The binder, a nanobody, covers a mostly helical surface of a response regulator from Pseudomonadota, where hydrophobic side chains sit among small polar and charged ones, with loops alongside. Every structure here and every effect on binding comes from computation, not experiment.

Target: MTTNHTLLVVEDDEPKLRSIIGFLSEIVRRDIAIVSAESLTSAVSVLSSTNVVFVVVDMSIPTFDLTKDRRGGGPPQGFGGADILRFIDSETETTKSVVLTQYEEFVLRQGDMRRDPRGLEEALRSELDDRFFGVIHYAGQHGAWRQSLKEILERLALTEPI

Starting nanobody: QVQLQESGGGLVQSGGSLRLSCAASRNILDIFFMGWYRQAPGNQRELVASIFNDGGTKYVDSVKGRFTISRDIAENTVYLQMNSLNPEDTAVYYCKGITLRGGKFDSYWGKGTQVTVSS

Structure prediction before any mutation:
């Protein structure tokens, strides 16, 4: 017996990833598999091979897994999380997403940098359809992001009933 | 615009091997993702193996160790070497390419090539 639904967390910062997974494991329906990816290509692989119903996206992720980075682990490059959101928008029909990020400066495309969460959310909403649920600020493992994320997942019926 | 053409399908006995080819109409280093998909009658199209423009490869569990995706950059061709074939591998095999340019993804499909594995 196998589950047909995946919740994907795209995050390359290990402490933050463990915090997010730990919280999601407490609240997400048991028939939904929670899977992680650390890069654009790993996220695309999961999105292309499984039925992903929801994605939690960090904006600052590398294009390739760090163990395969030919440049030896420099800072994240390119448009990381923005490109994941664009992939979801163009290559999936029903996958929903939210951004969960601790940084306030982002590069959306060459020459387009945003420096605040509201500006980021407005730019993304102008580009993406209504499967994108917005930007949540991550301020540590016990921050308000937990309630914000839970409310979205409850609206989508992705949480266990109490 | 990218055009993709598959070839190399056919009839093979169980335990046999085939190599599929996907010729692209442009430089494959400019194609972010190329993947092989398959569709058996009455089923949805499913990913089998993929290769990214940096050469990184991924496989679904059902084909790991039996199938190998590779490329020839000079010929703008991606290959799928299929070994230890069994009747459950019978399907139409499709090549898909996805380009990424300036934050825009565009996808392209080939027309497919039939693979039939007899018992």
């Amino acid at each position: 017996m196998t589950t047909n639904h995946t919740l994907l967390v795209v995050e390359d910062d290990e402490p933050k990833l463990r915090s997010i997974i730990g919280f999601l494991s407490e609240i997400v329906r048991r028939d939904i598999a929670i899977v992680s990816a650390e890069s654009l290509t790993s996220a695309v692989s999961v999105l292309s091979s499984t039925n992903v119903v929801f994605v939690v996206v960090d904006m600052s992720i590398p294009t390739f897994d760090l163990t395969k980075d030919r440049r030896g682990g420099g800072p994240p490059q390119g448009f990381g999380g923005a490109d994941i959101l664009r992939f979801i928008d163009s290559e999936t029909e029903t996958t929903k997403s939210v951004v969960l990020t601790q940084y306030e400066e982002f590069v959306l495309r060459q020459g387009d940098m945003r420096r605040d969460p509201r500006g980021l959310e407005e730019a993304l909403r102008s580009e993406l359809d209504d499967r994108f649920f917005g930007v949540i600020h991550y301020a540590g493992q016990h921050g308000a992001w937990r309630q914000s994320l839970k409310e979205i997942l409850e609206r989508l019926a992705l949480t266990e009933p109490i | 615009q990218v055009q993709l053409q598959e070839s190399g399908g056919g009839l093979v006995q169980s335990g046999g091997s085939l190599r599929l080819s996907c010729a692209a109409s442009r430089n494959i280093l400019d194609i972010f993702f190329m993947g092989w998909y398959r569709q058996a009658p009455g089923n949805q199209r499913e990913l089998v193996a993929s290769i990214f423009n940096d050469g990184g490869t991924k496989y679904v569990d059902s084909v790991k160790g039996r199938f190998t995706i590779s490329r020839d950059i000079a010929e703008n061709t991606v290959y799928l070497q299929m070994n230890s074939l069994n009747p459950e591998d019978t399907a139409v095999y499709y090549c898909k390419g996805i380009t990424l340019r300036g934050g825009k993804f565009d996808s392209y499909w080939g027309k497919g090539t039939q693979v039939t594995v007899s018992s």

Numbering is sequential along each chain, not by antibody convention. Each step mutates the incumbent, the best design so far, and is compared with it.

Step 1 is F33Y+F52L+I98L. Binder F33 grazes target V44 and S48, F52 in CDR2 rests on target T41 and V44, and I98 meets target F87. Following these mutations, the target is predicted to be bound far worse than by the incumbent. The variant cannot be placed reliably. Losing the ring at 52 may be responsible, but the mutations are not separated.

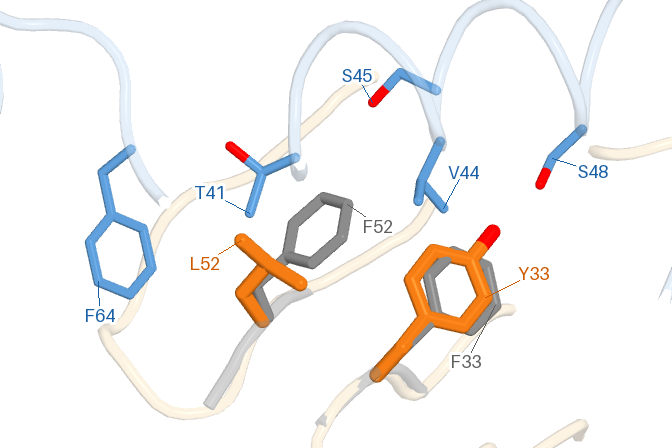
F52L and F33Y overlaid on the earlier pose near target T41, V44 and S48, with old side chains gray, new ones orange and target residues blue. The close-ups each come from a single predicted structure, whose polar contacts are dashed; a bond that most other predictions lack is treated as absent in the text.

Step 2 is N53M, at a CDR2 residue that only brushes target F64. There is reason to expect that it makes binding much weaker. Methionine finds no lasting contact. So marginal a loss hardly explains the result; perhaps asparagine helps shape the loop.

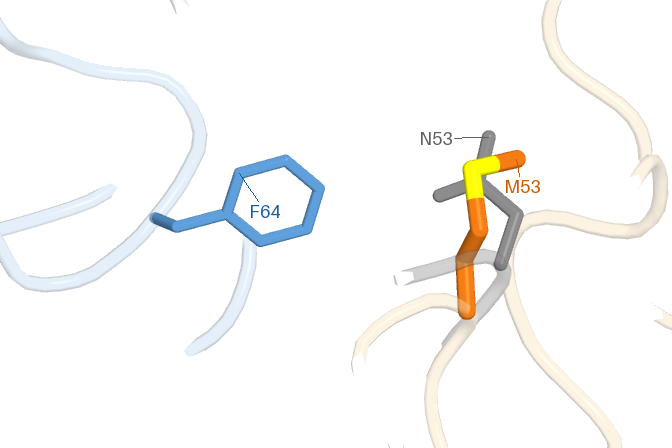
N53M beside target F64.

Step 3 is F33N+M34I+K58F. Binder F33 lightly touches target V44 and S48, M34 has no stable contact, and K58 lies against target S45. With this trio, predicted binding improves, and the variant becomes the incumbent.

N33 and I34 make no persistent contact, while F58 spans target S45 and S49. Elsewhere, the backbone of binder F105 gains a hydrogen bond to target S90, and I98 leaves target F87. A flat ring may cover the small serines better than a flexible, charged lysine, though the gain belongs to the mutations as a group.

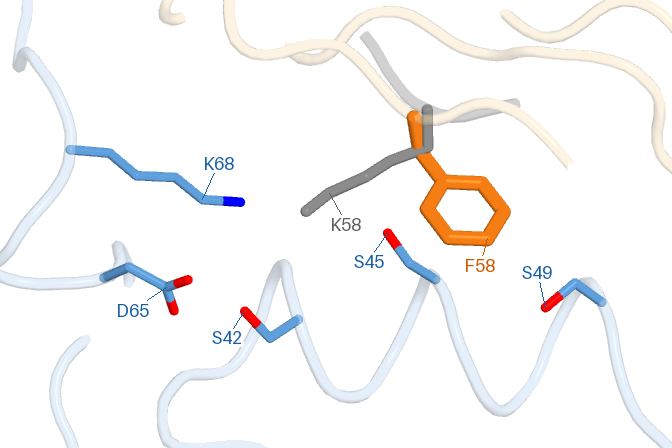
K58F with target S42, S45 and S49.

Step 4 is F32L+L100F+G103S. F32 in CDR1 sits against target L40, T41 and V44. In CDR3, L100 skims target L40 and D83, and G103 skims target F79, D83, R86 and R109. The target is expected to be bound far worse than by the incumbent. No dependable pose emerges. Both the smaller side chain at 32 and crowding around CDR3 are possible causes.

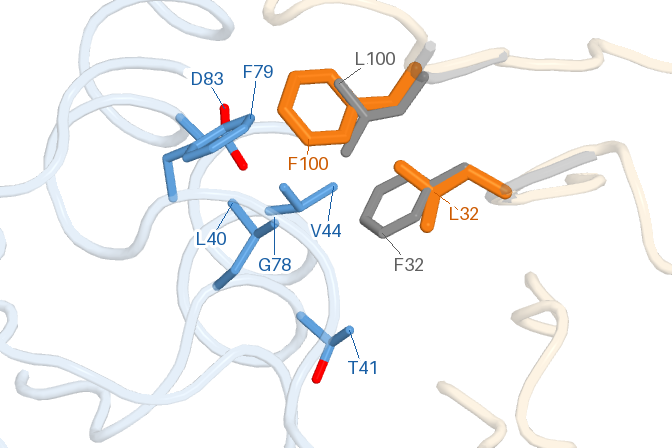
F32L and L100F overlaid on the earlier pose near target L40, V44, F79 and D83.

Step 5 is F32L alone, replacing the ring that covers target L40, T41 and V44. There is reason to expect much weaker binding. The pose is again uncertain, so this mutation would suffice to account for step 4. Leucine is hydrophobic but probably lacks the breadth to cover the patch.

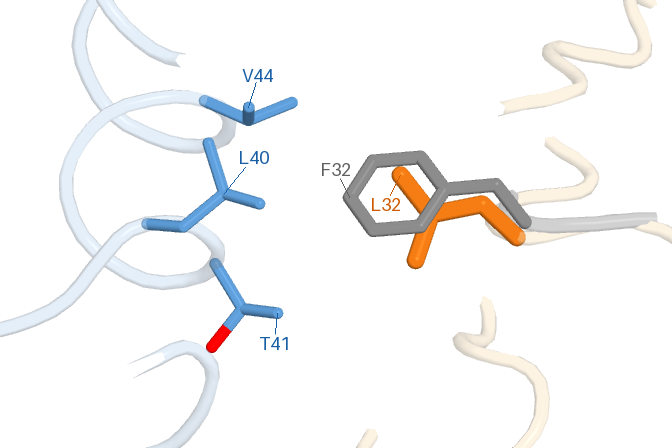
F32L with target L40, T41 and V44.

Step 6 is D54N, where the CDR2 aspartate leans on target F64. Modelled binding improves, and N54 joins the mutations from step 3 in the incumbent. Asparagine keeps the F64 contact, so the contacts alone do not explain the gain. A neutral amide of similar shape may be cheaper to shield from water against an aromatic ring than a carboxylate.

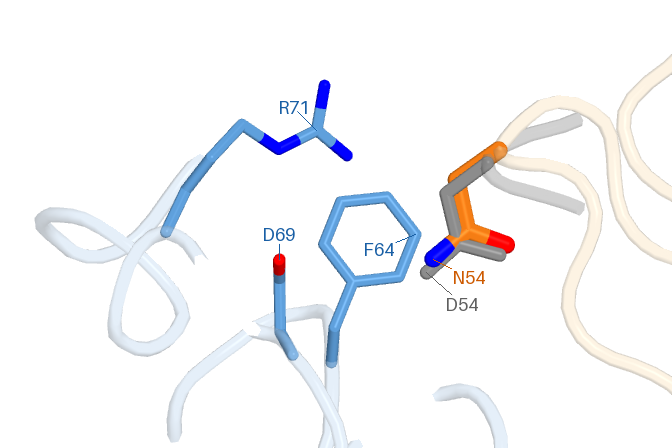
D54N with target F64, D69 and R71.

Step 7 is F32Q, again at the residue lying over target L40, T41 and V44. Following this mutation, the target is predicted to be bound far worse than by the incumbent. The binder has no trustworthy placement. A polar amide is likely a poor partner for the leucine and valine beneath it.

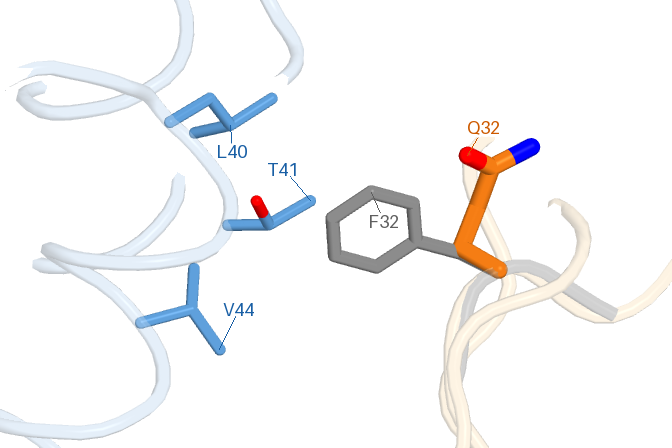
F32Q overlaid on the earlier pose at target L40, T41 and V44.

Step 8 is F32A+F105L+S107D. F32 covers target L40, T41 and V44. In CDR3, F105 lies against target D83, R86 and F87, and S107 now hydrogen-bonds to target E91. The expectation is that binding becomes much weaker. No clear pose is found. Two rings disappear and an acid is introduced where it could repel E91, so any of the mutations could contribute.

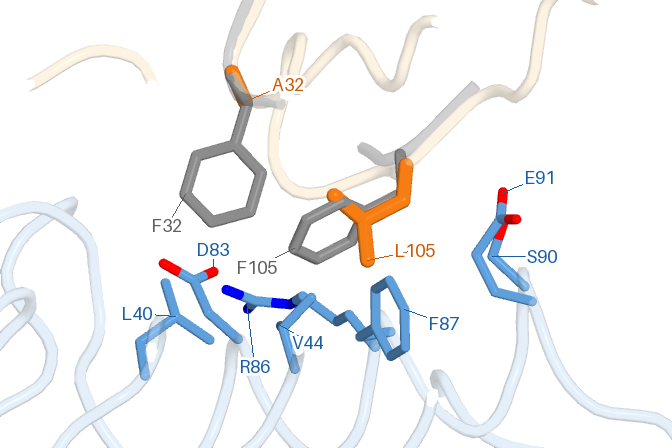
F105L and F32A overlaid on the earlier pose near target L40, V44, R86 and F87.

Step 9 is N53T+G103D+S107T. N53 brushes target F64, G103 grazes target F79, D83 and R86, and S107 bonds to target E91. Predicted binding suffers severely. The model cannot settle on a pose. Aspartate at 103 may bring unwelcome bulk and charge near target D83, and branched threonines may disturb the loops, but these effects cannot be told apart.

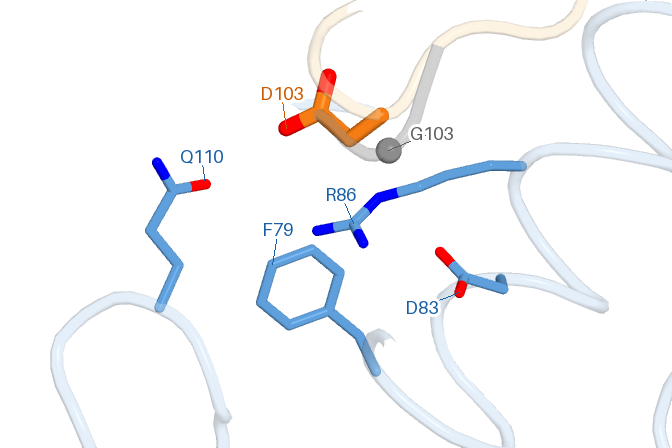
G103D overlaid on the earlier pose near target F79, D83 and R86.

Step 10 is F105L alone, at the ring that meets target D83, R86 and F87. The target is expected to be bound far worse than by the incumbent. The binder's position becomes unreliable. Phenylalanine can engage both a neighbouring aromatic ring and the flat face of an arginine, which leucine presumably does less well.

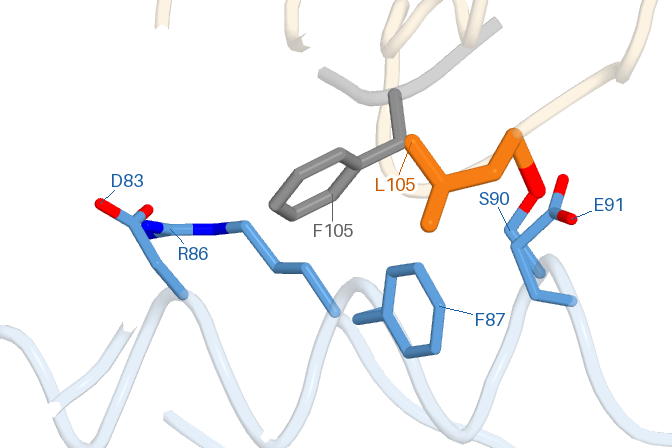
F105L with target D83, R86 and F87.

Step 11 is F32M, exchanging the side chain over target L40, T41 and V44. There is reason to expect weaker binding. Methionine holds on to V44 but loses L40 and T41. The penalty is milder than with leucine or glutamine, suggesting that a long, flexible, nonpolar chain partly substitutes for the ring.

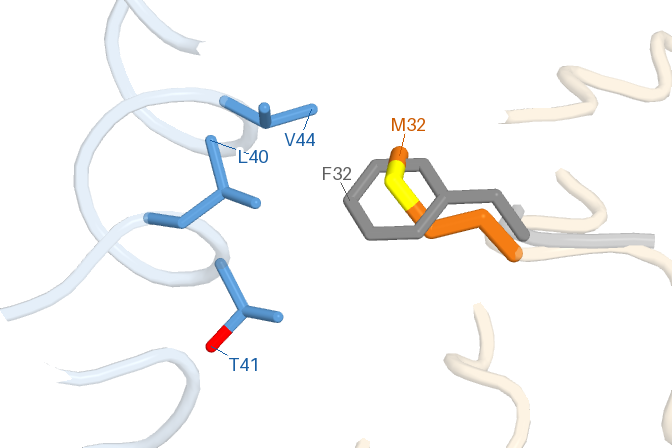
F32M with target L40, T41 and V44.

Step 12 is F32S+N54T+S107Y. F32 contacts target L40, T41 and V44, N54 rests on target F64, and S107 bonds to target E91. Computed binding suffers badly. No credible pose remains. Given the single mutations at 32, a small polar serine there is a likely cause, leaving the effects of T54 and Y107 unknown.

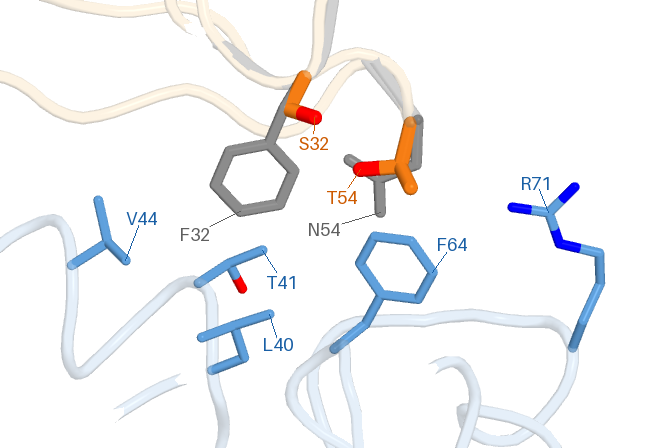
F32S and N54T overlaid on the earlier pose near target L40, T41, V44 and F64.

Step 13 is F58R, at the ring spanning target S45 and S49. Following this mutation, the target is predicted to be bound far worse than by the incumbent. Arginine retains S45 and loses S49, echoing the original lysine. This supports the idea that the serines suit a neutral ring better than a long cation, and that F58 contributes to the gain in step 3.

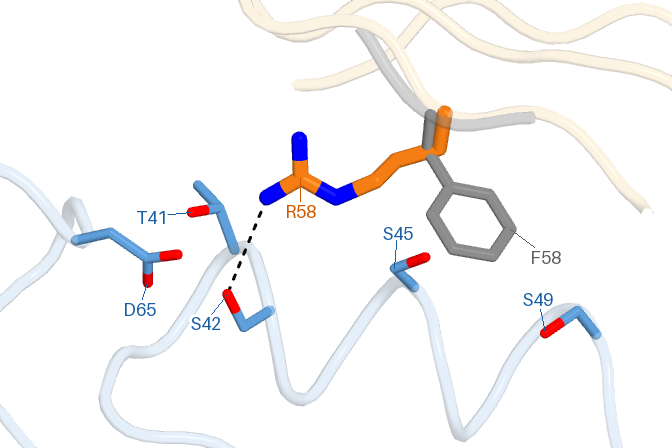
F58R with target S45, S49 and D65.

Step 14 is F32L+F52Q+S107G. F32 and F52 share target T41 and V44, F32 also reaches target L40, and S107 bonds to target E91. There is reason to expect much weaker binding. The complex is poorly defined. F32L is already damaging alone, so little can be concluded about the polar residue at 52 or the missing hydroxyl at 107.

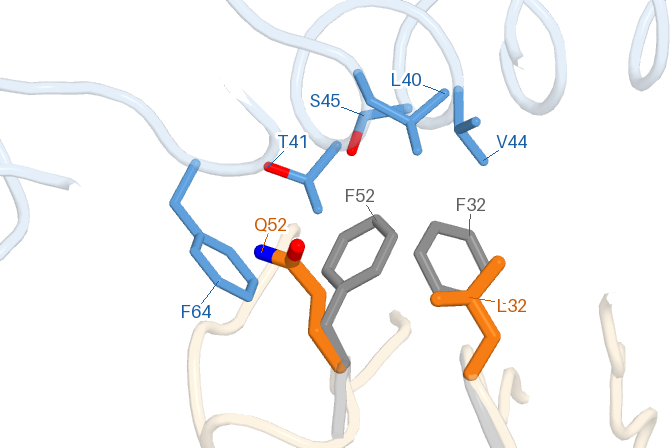
F52Q and F32L overlaid on the earlier pose near target L40, T41 and V44.

Step 15 is F32Y+F52L+F58S. These phenylalanines line one target helix: F32 at L40, T41 and V44, F52 at T41 and V44, and F58 at S45 and S49. Modelled binding suffers greatly. No convincing placement is found. Tyrosine keeps a ring at 32, but two other rings are removed with it, so whether its hydroxyl is tolerated stays open.

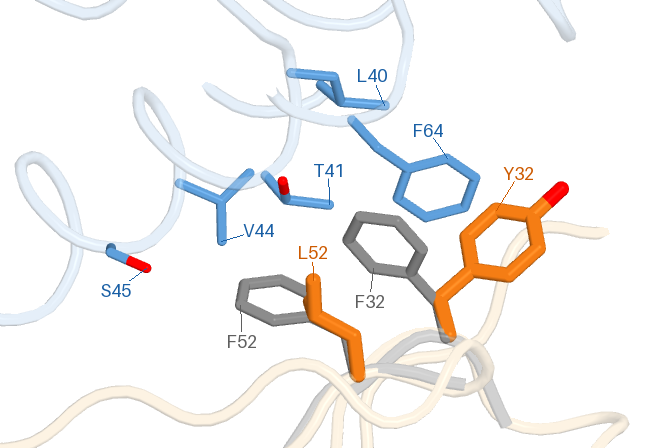
F32Y and F52L overlaid on the earlier pose near target L40, T41 and V44.

Step 16 is F52E, replacing the ring on target T41 and V44. The target is predicted to be bound far worse than by the incumbent. The pose is left in doubt. Glutamate probably both gives up nonpolar coverage and puts a charge against valine. Leucine and glutamine here also appear only in much poorer variants, consistent with a preference for the ring.

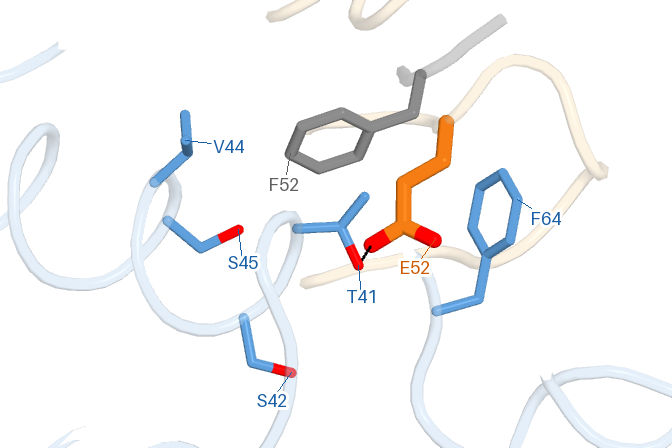
F52E with target T41, V44 and S45.

The best design overall is the incumbent from step 6, carrying F33N+M34I+D54N+K58F. It is predicted to bind far better than the start, with a confidently modelled interface.

Final nanobody: QVQLQESGGGLVQSGGSLRLSCAASRNILDIFNIGWYRQAPGNQRELVASIFNNGGTFYVDSVKGRFTISRDIAENTVYLQMNSLNPEDTAVYYCKGITLRGGKFDSYWGKGTQVTVSS

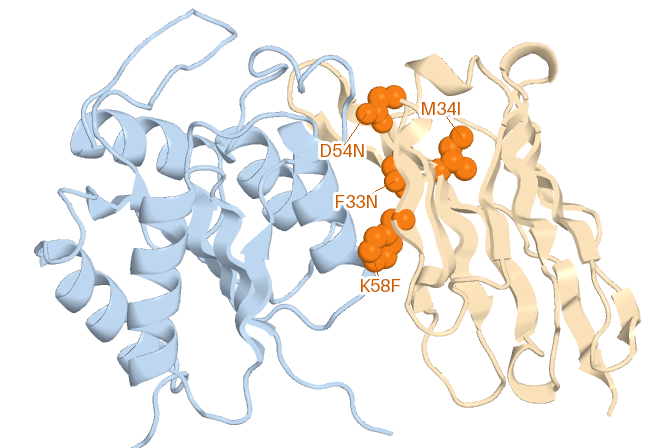
The final complex, with the target pale blue, the binder pale orange and side chains that differ from the start as orange spheres.

For this target, the predictions favor aromatic coverage of the helical surface: binder F32 and F52 over target L40, T41 and V44, F58 over target S45 and S49, and F105 against target D83, R86 and F87. Beside target F64, they favor neutral asparagine over aspartate at binder position 54, with N53 retained.

Framework L47 also rests on target S48 and S49, and binder K96 and S107 meet target E91 through a salt bridge and a hydrogen bond. These contacts seem worth keeping, although none is tested alone.

The predictions argue against leucine at 32 or 105, methionine at 32 or 53, glutamine at 32, an acid at 52 and a positive charge at 58. At 32 and 105 in particular, hydrophobicity alone appears insufficient, and the broad, flat shape of the ring seems to matter.